The binder covers a mostly helical surface of the Hpt protein from Nitratidesulfovibrio, where leucine and phenylalanine side chains lie among acidic residues, threonines and arginines. The binder is a nanobody (VHH), and residues are numbered sequentially along each chain, not by an antibody scheme. All structures here are computer models, and all effects on binding are predicted from them rather than measured.

Target sequence: MSQPPLPPVFDIDGVLHRLQGDREFLTLLLDTFLPDFADRLTKMQVALGEGRLADLARLAHSLKGASATIGASRLHQRAAALDQACRDEDMATARLEWLGLLEDADLTREQIGAWLTANRT

Starting nanobody sequence: EVQLVESGGGLVQPGGSLTLSCAASGFTFSDFIMAWYRQAPGKKRELVAYIIPDGSTRYMKSVKGRFTISRDNAKNSVYLQMNSLRAEDTAVYYCAAANYLSLEKYWGQGTLVTVSS

Computed backbone of the complex, before any changes:
């Protein structure tokens, strides 16, 4: 009967643990992730707008992996749902998951940006 | 095989300048963040500067305004121009390459910079 709680937007403790506490290294990684993430969103938006669900599935699958690696746990969950909707050829669900992904993208950029501001050398 | 080879280290007087170079191979250079680290005797290795694929740069506070990082993707090379050098800049300088997809850093062997009269 219970739903699992939503994952954190940015699981800073999890990713830092995997990096053995190396905050400087995480800063470098996040500075690369953010512009790459923006580019991925642009490509995904085009693919959805053109009805190219197979391409969108590949892009969502790639974002799923990248998000998991950098600790963007909510984006990971959303990208997985979008990937599944695209593989199911369910355009209506894909559009809804895309809107949710955009919302989670804003939250993710905000939290990563705040962390970078507090931790830059 | 990833290789990062630093060069350009040496002995300089305080106030002097030096340019470090790092030649890279074994990965798609333009996709990687490139960084310079340094390790002074008895201290931990610390980040000095980095440049991401889009050309944006960051510097540690003590070197900002004195050091400039740049990259030449056609030559698979990253550079560190060091001006107004101080004794506290004495260290082994390491080139590093990173990509967030792997969470790994690749290191060069280092080049020694000594700032002393």

The first design changes Leu101 to Met and Lys105 to Arg, both in the binder's CDR3. Leu101 rests against target Ala66, while Lys105 forms a salt bridge with target Asp22 and lies against target Phe25. The predicted affinity of this variant, set against the starting nanobody, comes out ahead. Both new residues keep the same partners, so the contacts do not explain the gain, and neither substitution can be credited alone. Both are carried forward.

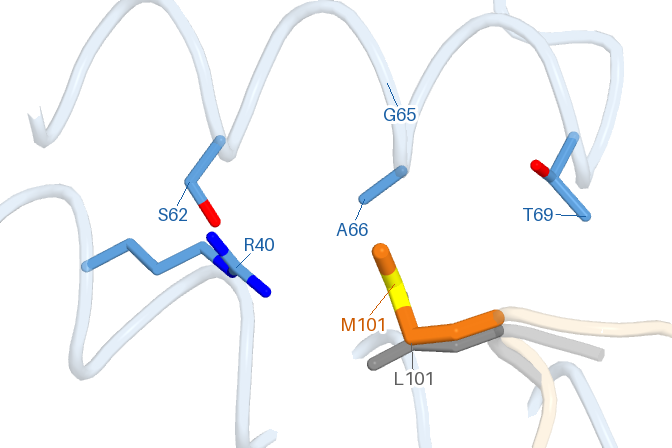
Binder Leu101 to Met is shown near target Gly65, Ala66 and Thr69, with the old side chain gray, the new one orange and target residues blue. The close-ups each come from a single predicted structure, whose polar contacts are dashed; a bond that most other predictions lack is treated as absent in the text.

The next design changes Ser102 to Thr in CDR3, where the serine has no consistent contact with the target. The substitution is predicted to be neutral for binding. Thr102 only grazes target Thr69, probably too lightly for its extra methyl group to matter, and Ser102 stays.

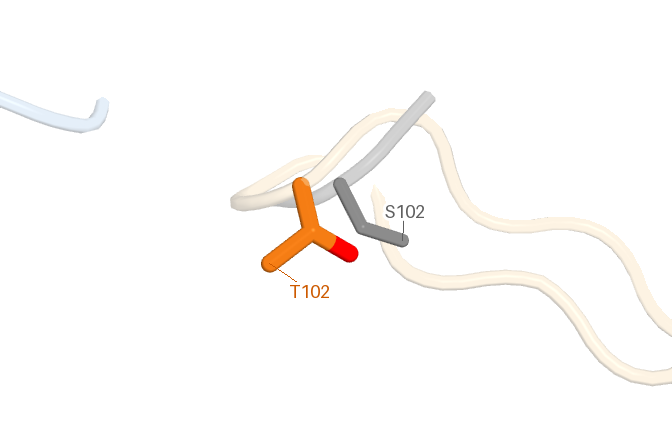
Binder Ser102 to Thr is shown, with no target residue close enough to be drawn.

Tyr100 to Phe is then combined with Arg105 to Lys. In CDR3, Tyr100 sits among target Leu29, Thr32, Phe33, Asp36, Ala66 and Ile70 and hydrogen-bonds to target Asp36 and Arg40; Arg105 engages target Asp22 and Phe25. Applied to the best design so far, the pair strongly disfavors predicted binding and is dropped. No reliable bound arrangement emerges. Because the starting nanobody accommodates Lys105, loss of the tyrosine hydroxyl is a plausible cause, but it is not tested alone.

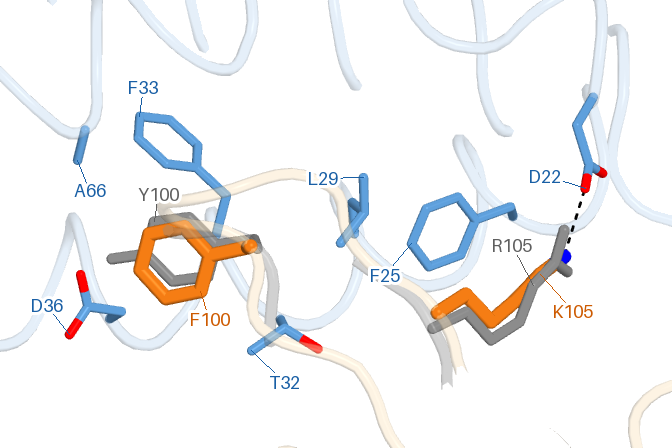
Binder Tyr100 to Phe and Arg105 to Lys are shown with target residues including Asp22, Phe25, Phe33 and Asp36.

Another design changes Ile33 to Tyr in CDR1 and Arg58 to Glu in CDR2. Ile33 touches target Leu28, Leu29 and Thr32, and Arg58 forms a salt bridge with target Asp31 while lying against the like-charged target Arg120. In computed affinity, the variant comes out far behind the best design so far, and its placement on the target is uncertain. Tyrosine may crowd the helix, and glutamate may repel target Asp31, but the two effects cannot be separated.

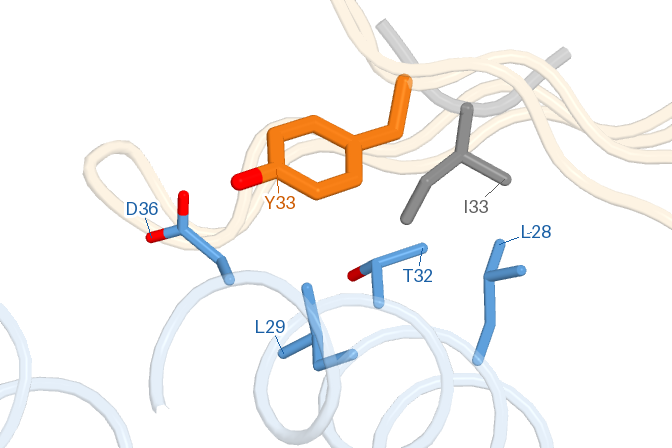
Binder Ile33 to Tyr is shown with target Leu28, Leu29, Thr32 and Asp36.

Binder Arg105 to Thr replaces the side chain that pairs with target Asp22 and leans on target Phe25. The substitution is predicted to be highly unfavorable for binding, and the model yields no dependable complex. A short, uncharged threonine probably can neither replace the salt bridge nor cover much of the aromatic ring.

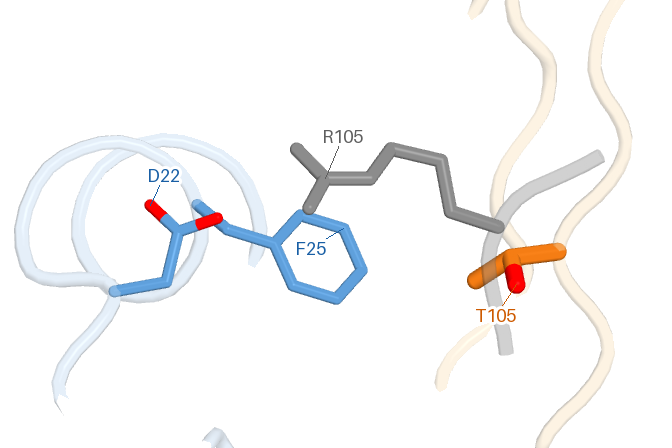
Binder Arg105 to Thr is laid onto the earlier design's pose, beside target Asp22 and Phe25.

In CDR2, Tyr50 to Phe alters a residue that lies against target Leu28 and Asp31 and hydrogen-bonds to the latter. Applied to the best design so far, it is expected to disfavor binding strongly. The variant cannot be positioned with confidence. Since only the hydroxyl is removed, its bond to the target carboxylate appears to be important.

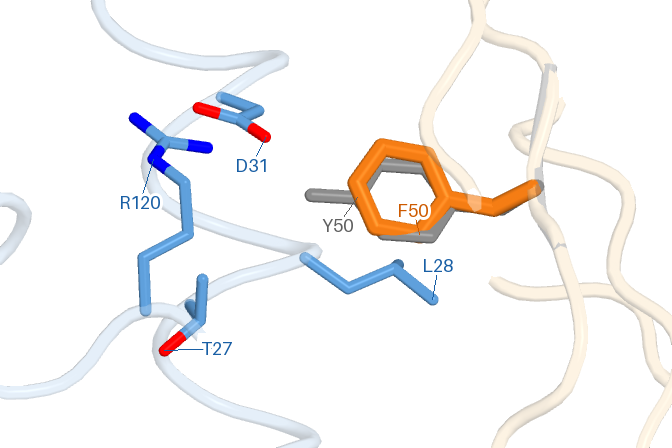
Binder Tyr50 to Phe is laid onto the earlier design's pose, with target Thr27, Leu28, Asp31 and Arg120.

The following design joins Arg58 to Tyr with Leu103 to Arg. Binder Arg58 contacts target Asp31 and Arg120, and Leu103, in CDR3, rests on target Leu19 and Thr69. Set against the best design so far, the variant's modelled affinity comes out far behind. No trustworthy structure is available to show new contacts. Possible causes are the lost salt bridge at position 58 and the charge placed against a partly nonpolar patch at position 103.

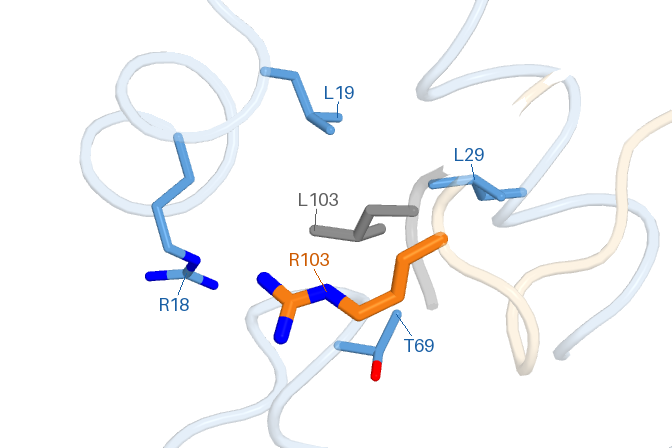
Binder Leu103 to Arg is shown with target Arg18, Leu19, Leu29 and Thr69.

Binder Tyr100 to Asp exchanges the ring that nestles by target Phe33 and Ala66 and bonds to target Asp36 and Arg40. The substitution is computed to be very unfavorable for binding, with no well-defined complex. Aspartate would leave most of the ring's space empty and bring a negative charge near target Asp36, either of which could account for the loss.

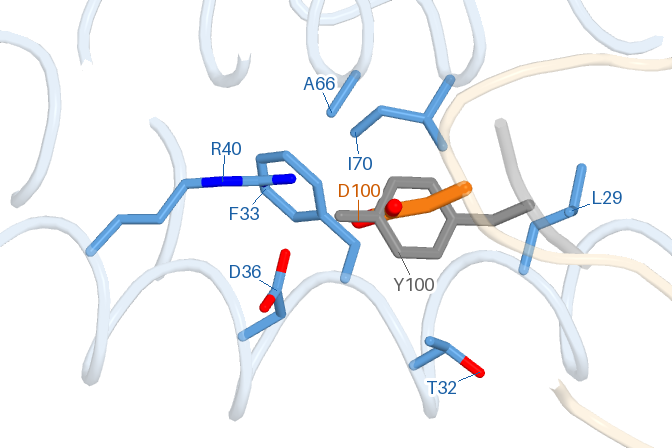
Binder Tyr100 to Asp is shown with target residues including Thr32, Phe33, Asp36 and Arg40.

Binder Arg58 to Tyr is next made alone, replacing the salt-bridge partner of target Asp31 and neighbor of target Arg120. Applied to the best design so far, it is binding-neutral in the prediction, and Arg58 stays. Tyr58 lies against both target residues, so the lost attraction may be offset by ring packing and relief of charge repulsion. This result points to Leu103 to Arg as the main liability in the earlier pair.

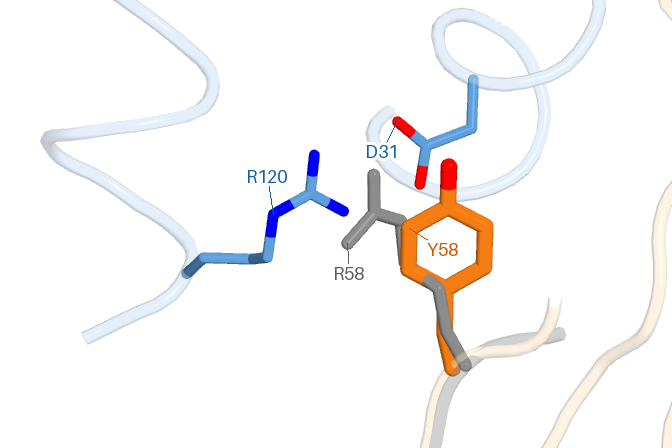
Binder Arg58 to Tyr is shown with target Asp31 and Arg120.

Ile33 to Thr changes the CDR1 residue that touches target Leu28, Leu29 and Thr32. The predicted affinity of the variant, set against the best design so far, comes out far ahead. Thr33 still meets target Leu28 and now hydrogen-bonds to target Thr32. Elsewhere, binder Leu103 gains contact with target Arg18, and binder Tyr100 loses contact with target Leu29. Threonine probably suits this mixed site because it is compact and offers both a nonpolar surface and a hydroxyl. It is carried forward with Met101 and Arg105.

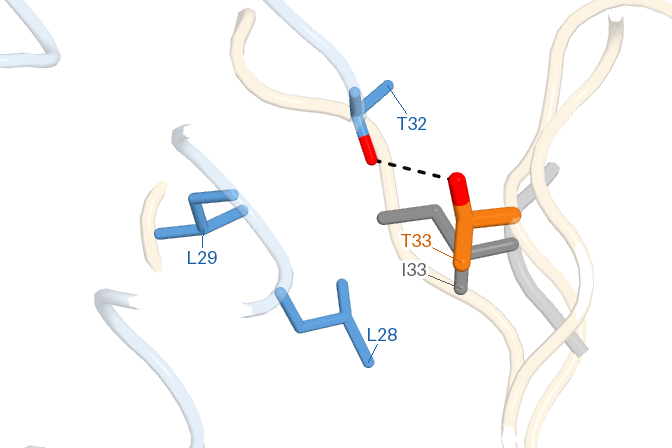
Binder Ile33 to Thr is shown with target Leu28, Leu29 and Thr32.

On this background, Ala98 to Phe is combined with Asn99 to Gly in CDR3. Ala98 sits against target Phe25, and Asn99 just brushes target Leu29. The pair is predicted to be strongly unfavorable for binding. Phe98 reaches target Phe25, Leu28 and Leu29, while Gly99 remains marginal. Target Leu28 gains contact with framework Leu47 but loses it with binder Thr33. The large ring may disturb the fit around Thr33, or glycine may loosen the loop; neither is tested separately.

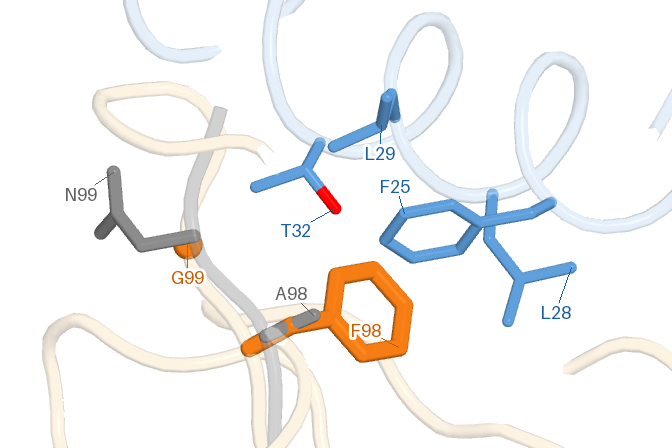
Binder Ala98 to Phe and Asn99 to Gly are shown with target Phe25, Leu28, Leu29 and Thr32.

The next design changes Ile52 to Lys and Arg105 to Lys. Ile52, in CDR2, touches target Asp31, and binder Arg105 spans target Asp22 and Phe25. Applied to the best design so far, these substitutions heavily disfavor computed binding, and the bound arrangement is unresolved. Each lysine could in principle pair with a target aspartate, so charge matching alone seems insufficient. Which substitution is responsible remains unclear.

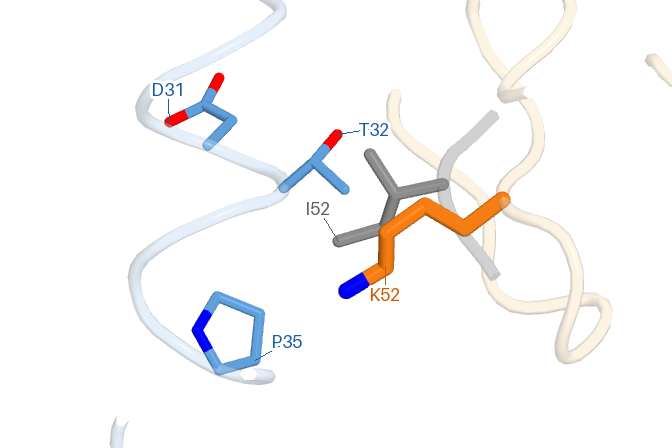
Binder Ile52 to Lys is shown with target Asp31, Thr32 and Pro35.

Binder Ser102 to Thr recurs, now with Thr33 present and the serine lightly touching target Leu29 and Thr69. In predicted affinity, the variant comes out even with the best design so far. Thr102 skims only target Thr69. Binder Leu47 picks up target Leu28 and binder Tyr100 picks up target Leu29 and Ile70, while binder Leu103 leaves target Arg18. Position 102 again seems peripheral, and serine is retained.

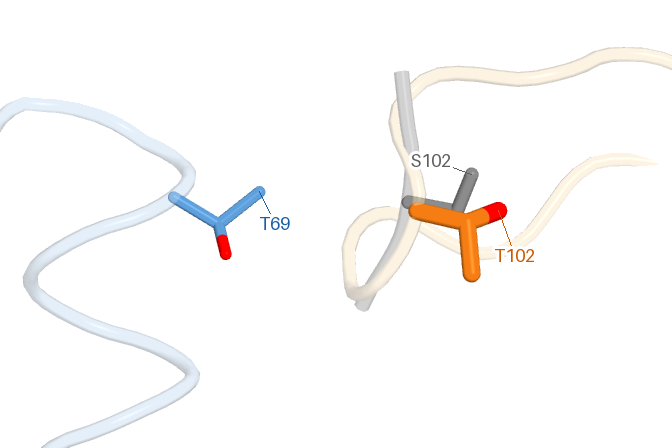
Binder Ser102 to Thr is shown beside target Thr69.

Tyr50 to Asn and Arg58 to Pro are made together in CDR2. Tyr50 covers target Leu28 and hydrogen-bonds to target Asp31, with which Arg58 forms its salt bridge. The combination is predicted to be unfavorable for binding. Asn50 keeps both the leucine contact and the hydrogen bond, and Pro58 touches target Asp31 without pairing charges. Binder Ala35 and Tyr37 gain contacts with target Leu28 and Glu24, respectively, but binder Leu47, Ile52 and Leu103 lose theirs with target Glu24, Asp31 and Arg18. The rearrangement apparently does not make up for the missing ring and salt bridge.

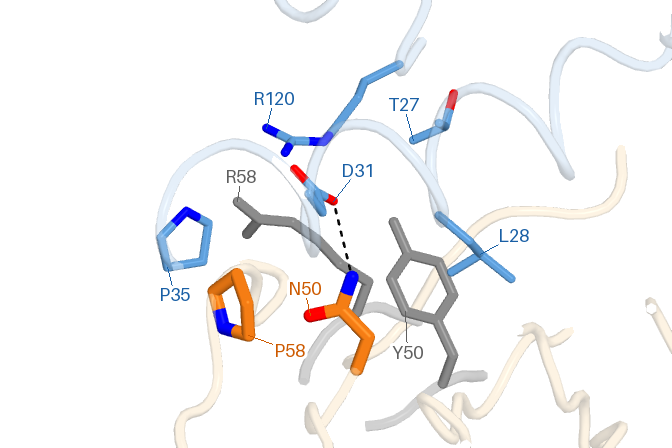
Binder Tyr50 to Asn and Arg58 to Pro are shown with target residues including Leu28, Asp31 and Arg120.

Binder Tyr50 to Asn is then made alone, at the same site over target Leu28 and Asp31. Applied to the best design so far, it disfavors modelled binding. Asn50 touches target Leu28 but makes no bond to target Asp31. Among other shifts, binder Met101 gains a backbone hydrogen bond to target Thr69, and binder Ala98 leaves target Phe25. Asparagine falls short with or without the bond to the aspartate, and phenylalanine also fares poorly, suggesting that the site needs ring and hydroxyl together.

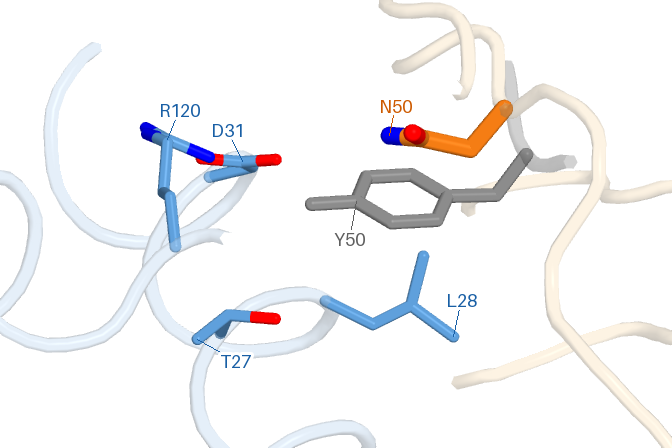
Binder Tyr50 to Asn is shown with target Thr27, Leu28, Asp31 and Arg120.

Binder Tyr100 to His replaces the ring that now contacts target Thr32, Phe33, Asp36 and Ala66 and hydrogen-bonds to target Asp36 and Arg40. The substitution is expected to be neutral for binding, and Tyr100 stays. His100 preserves the packing and the bond to target Asp36, though not that to Arg40, and the backbone of binder Met101 bonds to target Thr69. A ring able to donate a hydrogen bond seems to be what matters, which fits the phenylalanine and aspartate designs as well.

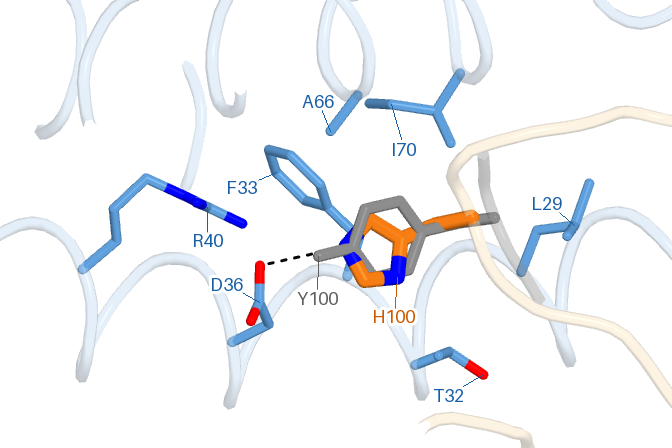
Binder Tyr100 to His is shown with target residues including Thr32, Phe33, Asp36, Arg40 and Ala66.

Binder Arg105 to Leu alters the residue that bridges to target Asp22 and lies along target Phe25. The variant's predicted affinity, set against the best design so far, comes out behind. Leu105 keeps the ring contact but has no salt bridge. Binder Tyr100 and Met101 gain contacts with target Leu29 and Thr69, while binder Ala98 and Leu103 lose those with target Phe25 and Arg18. As with threonine at this position, the missing positive charge is a likely cause.

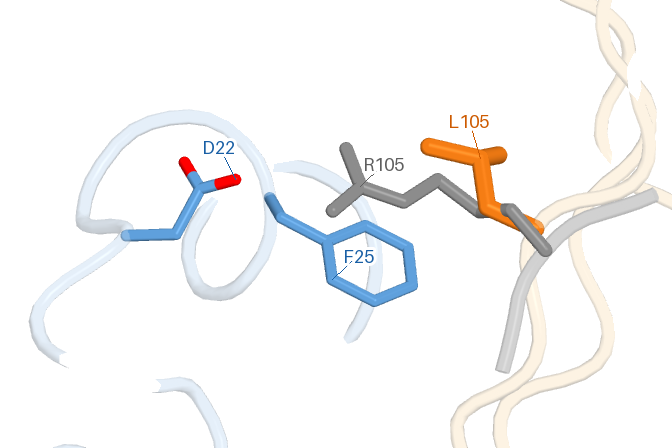
Binder Arg105 to Leu is shown with target Asp22 and Phe25.

The best design overall carries Ile33 to Thr, Leu101 to Met and Lys105 to Arg. It is predicted to bind far better than the starting nanobody, and its interface is modelled with confidence.

Final nanobody sequence: EVQLVESGGGLVQPGGSLTLSCAASGFTFSDFTMAWYRQAPGKKRELVAYIIPDGSTRYMKSVKGRFTISRDNAKNSVYLQMNSLRAEDTAVYYCAAANYMSLERYWGQGTLVTVSS

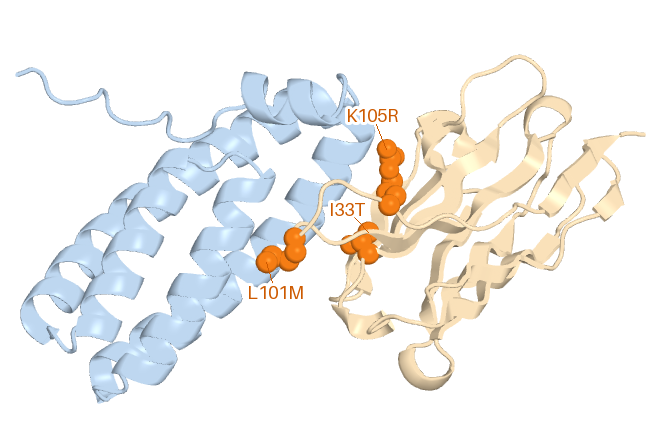
The whole final complex is shown with the target pale blue, the binder pale orange and the side chains that differ from the start as orange spheres.

Against this target, the predictions favor side chains that combine nonpolar packing with a well-placed polar group. Binder position 33 does best with a compact threonine that touches target Leu28 and bonds to target Thr32. Position 50 favors tyrosine over target Leu28 and Asp31, and position 100 a tyrosine or histidine ring that meets target Phe33 and bonds to target Asp36. Position 105 favors a long, positive side chain across target Phe25 and Asp22, with arginine in the best design. Nonpolar Met101 and Leu103 complete the binder's face, while position 58 tolerates tyrosine and position 102 threonine.

The predictions argue against removing either the ring or the hydroxyl at binder position 50, placing aspartate at 100, neutralizing 105 and, by inference, placing arginine at 103. Bulky rings at 33 or 98, lysine at 52, glutamate or proline at 58, glycine at 99 and phenylalanine at 100 also warrant caution, although each appears only alongside another substitution.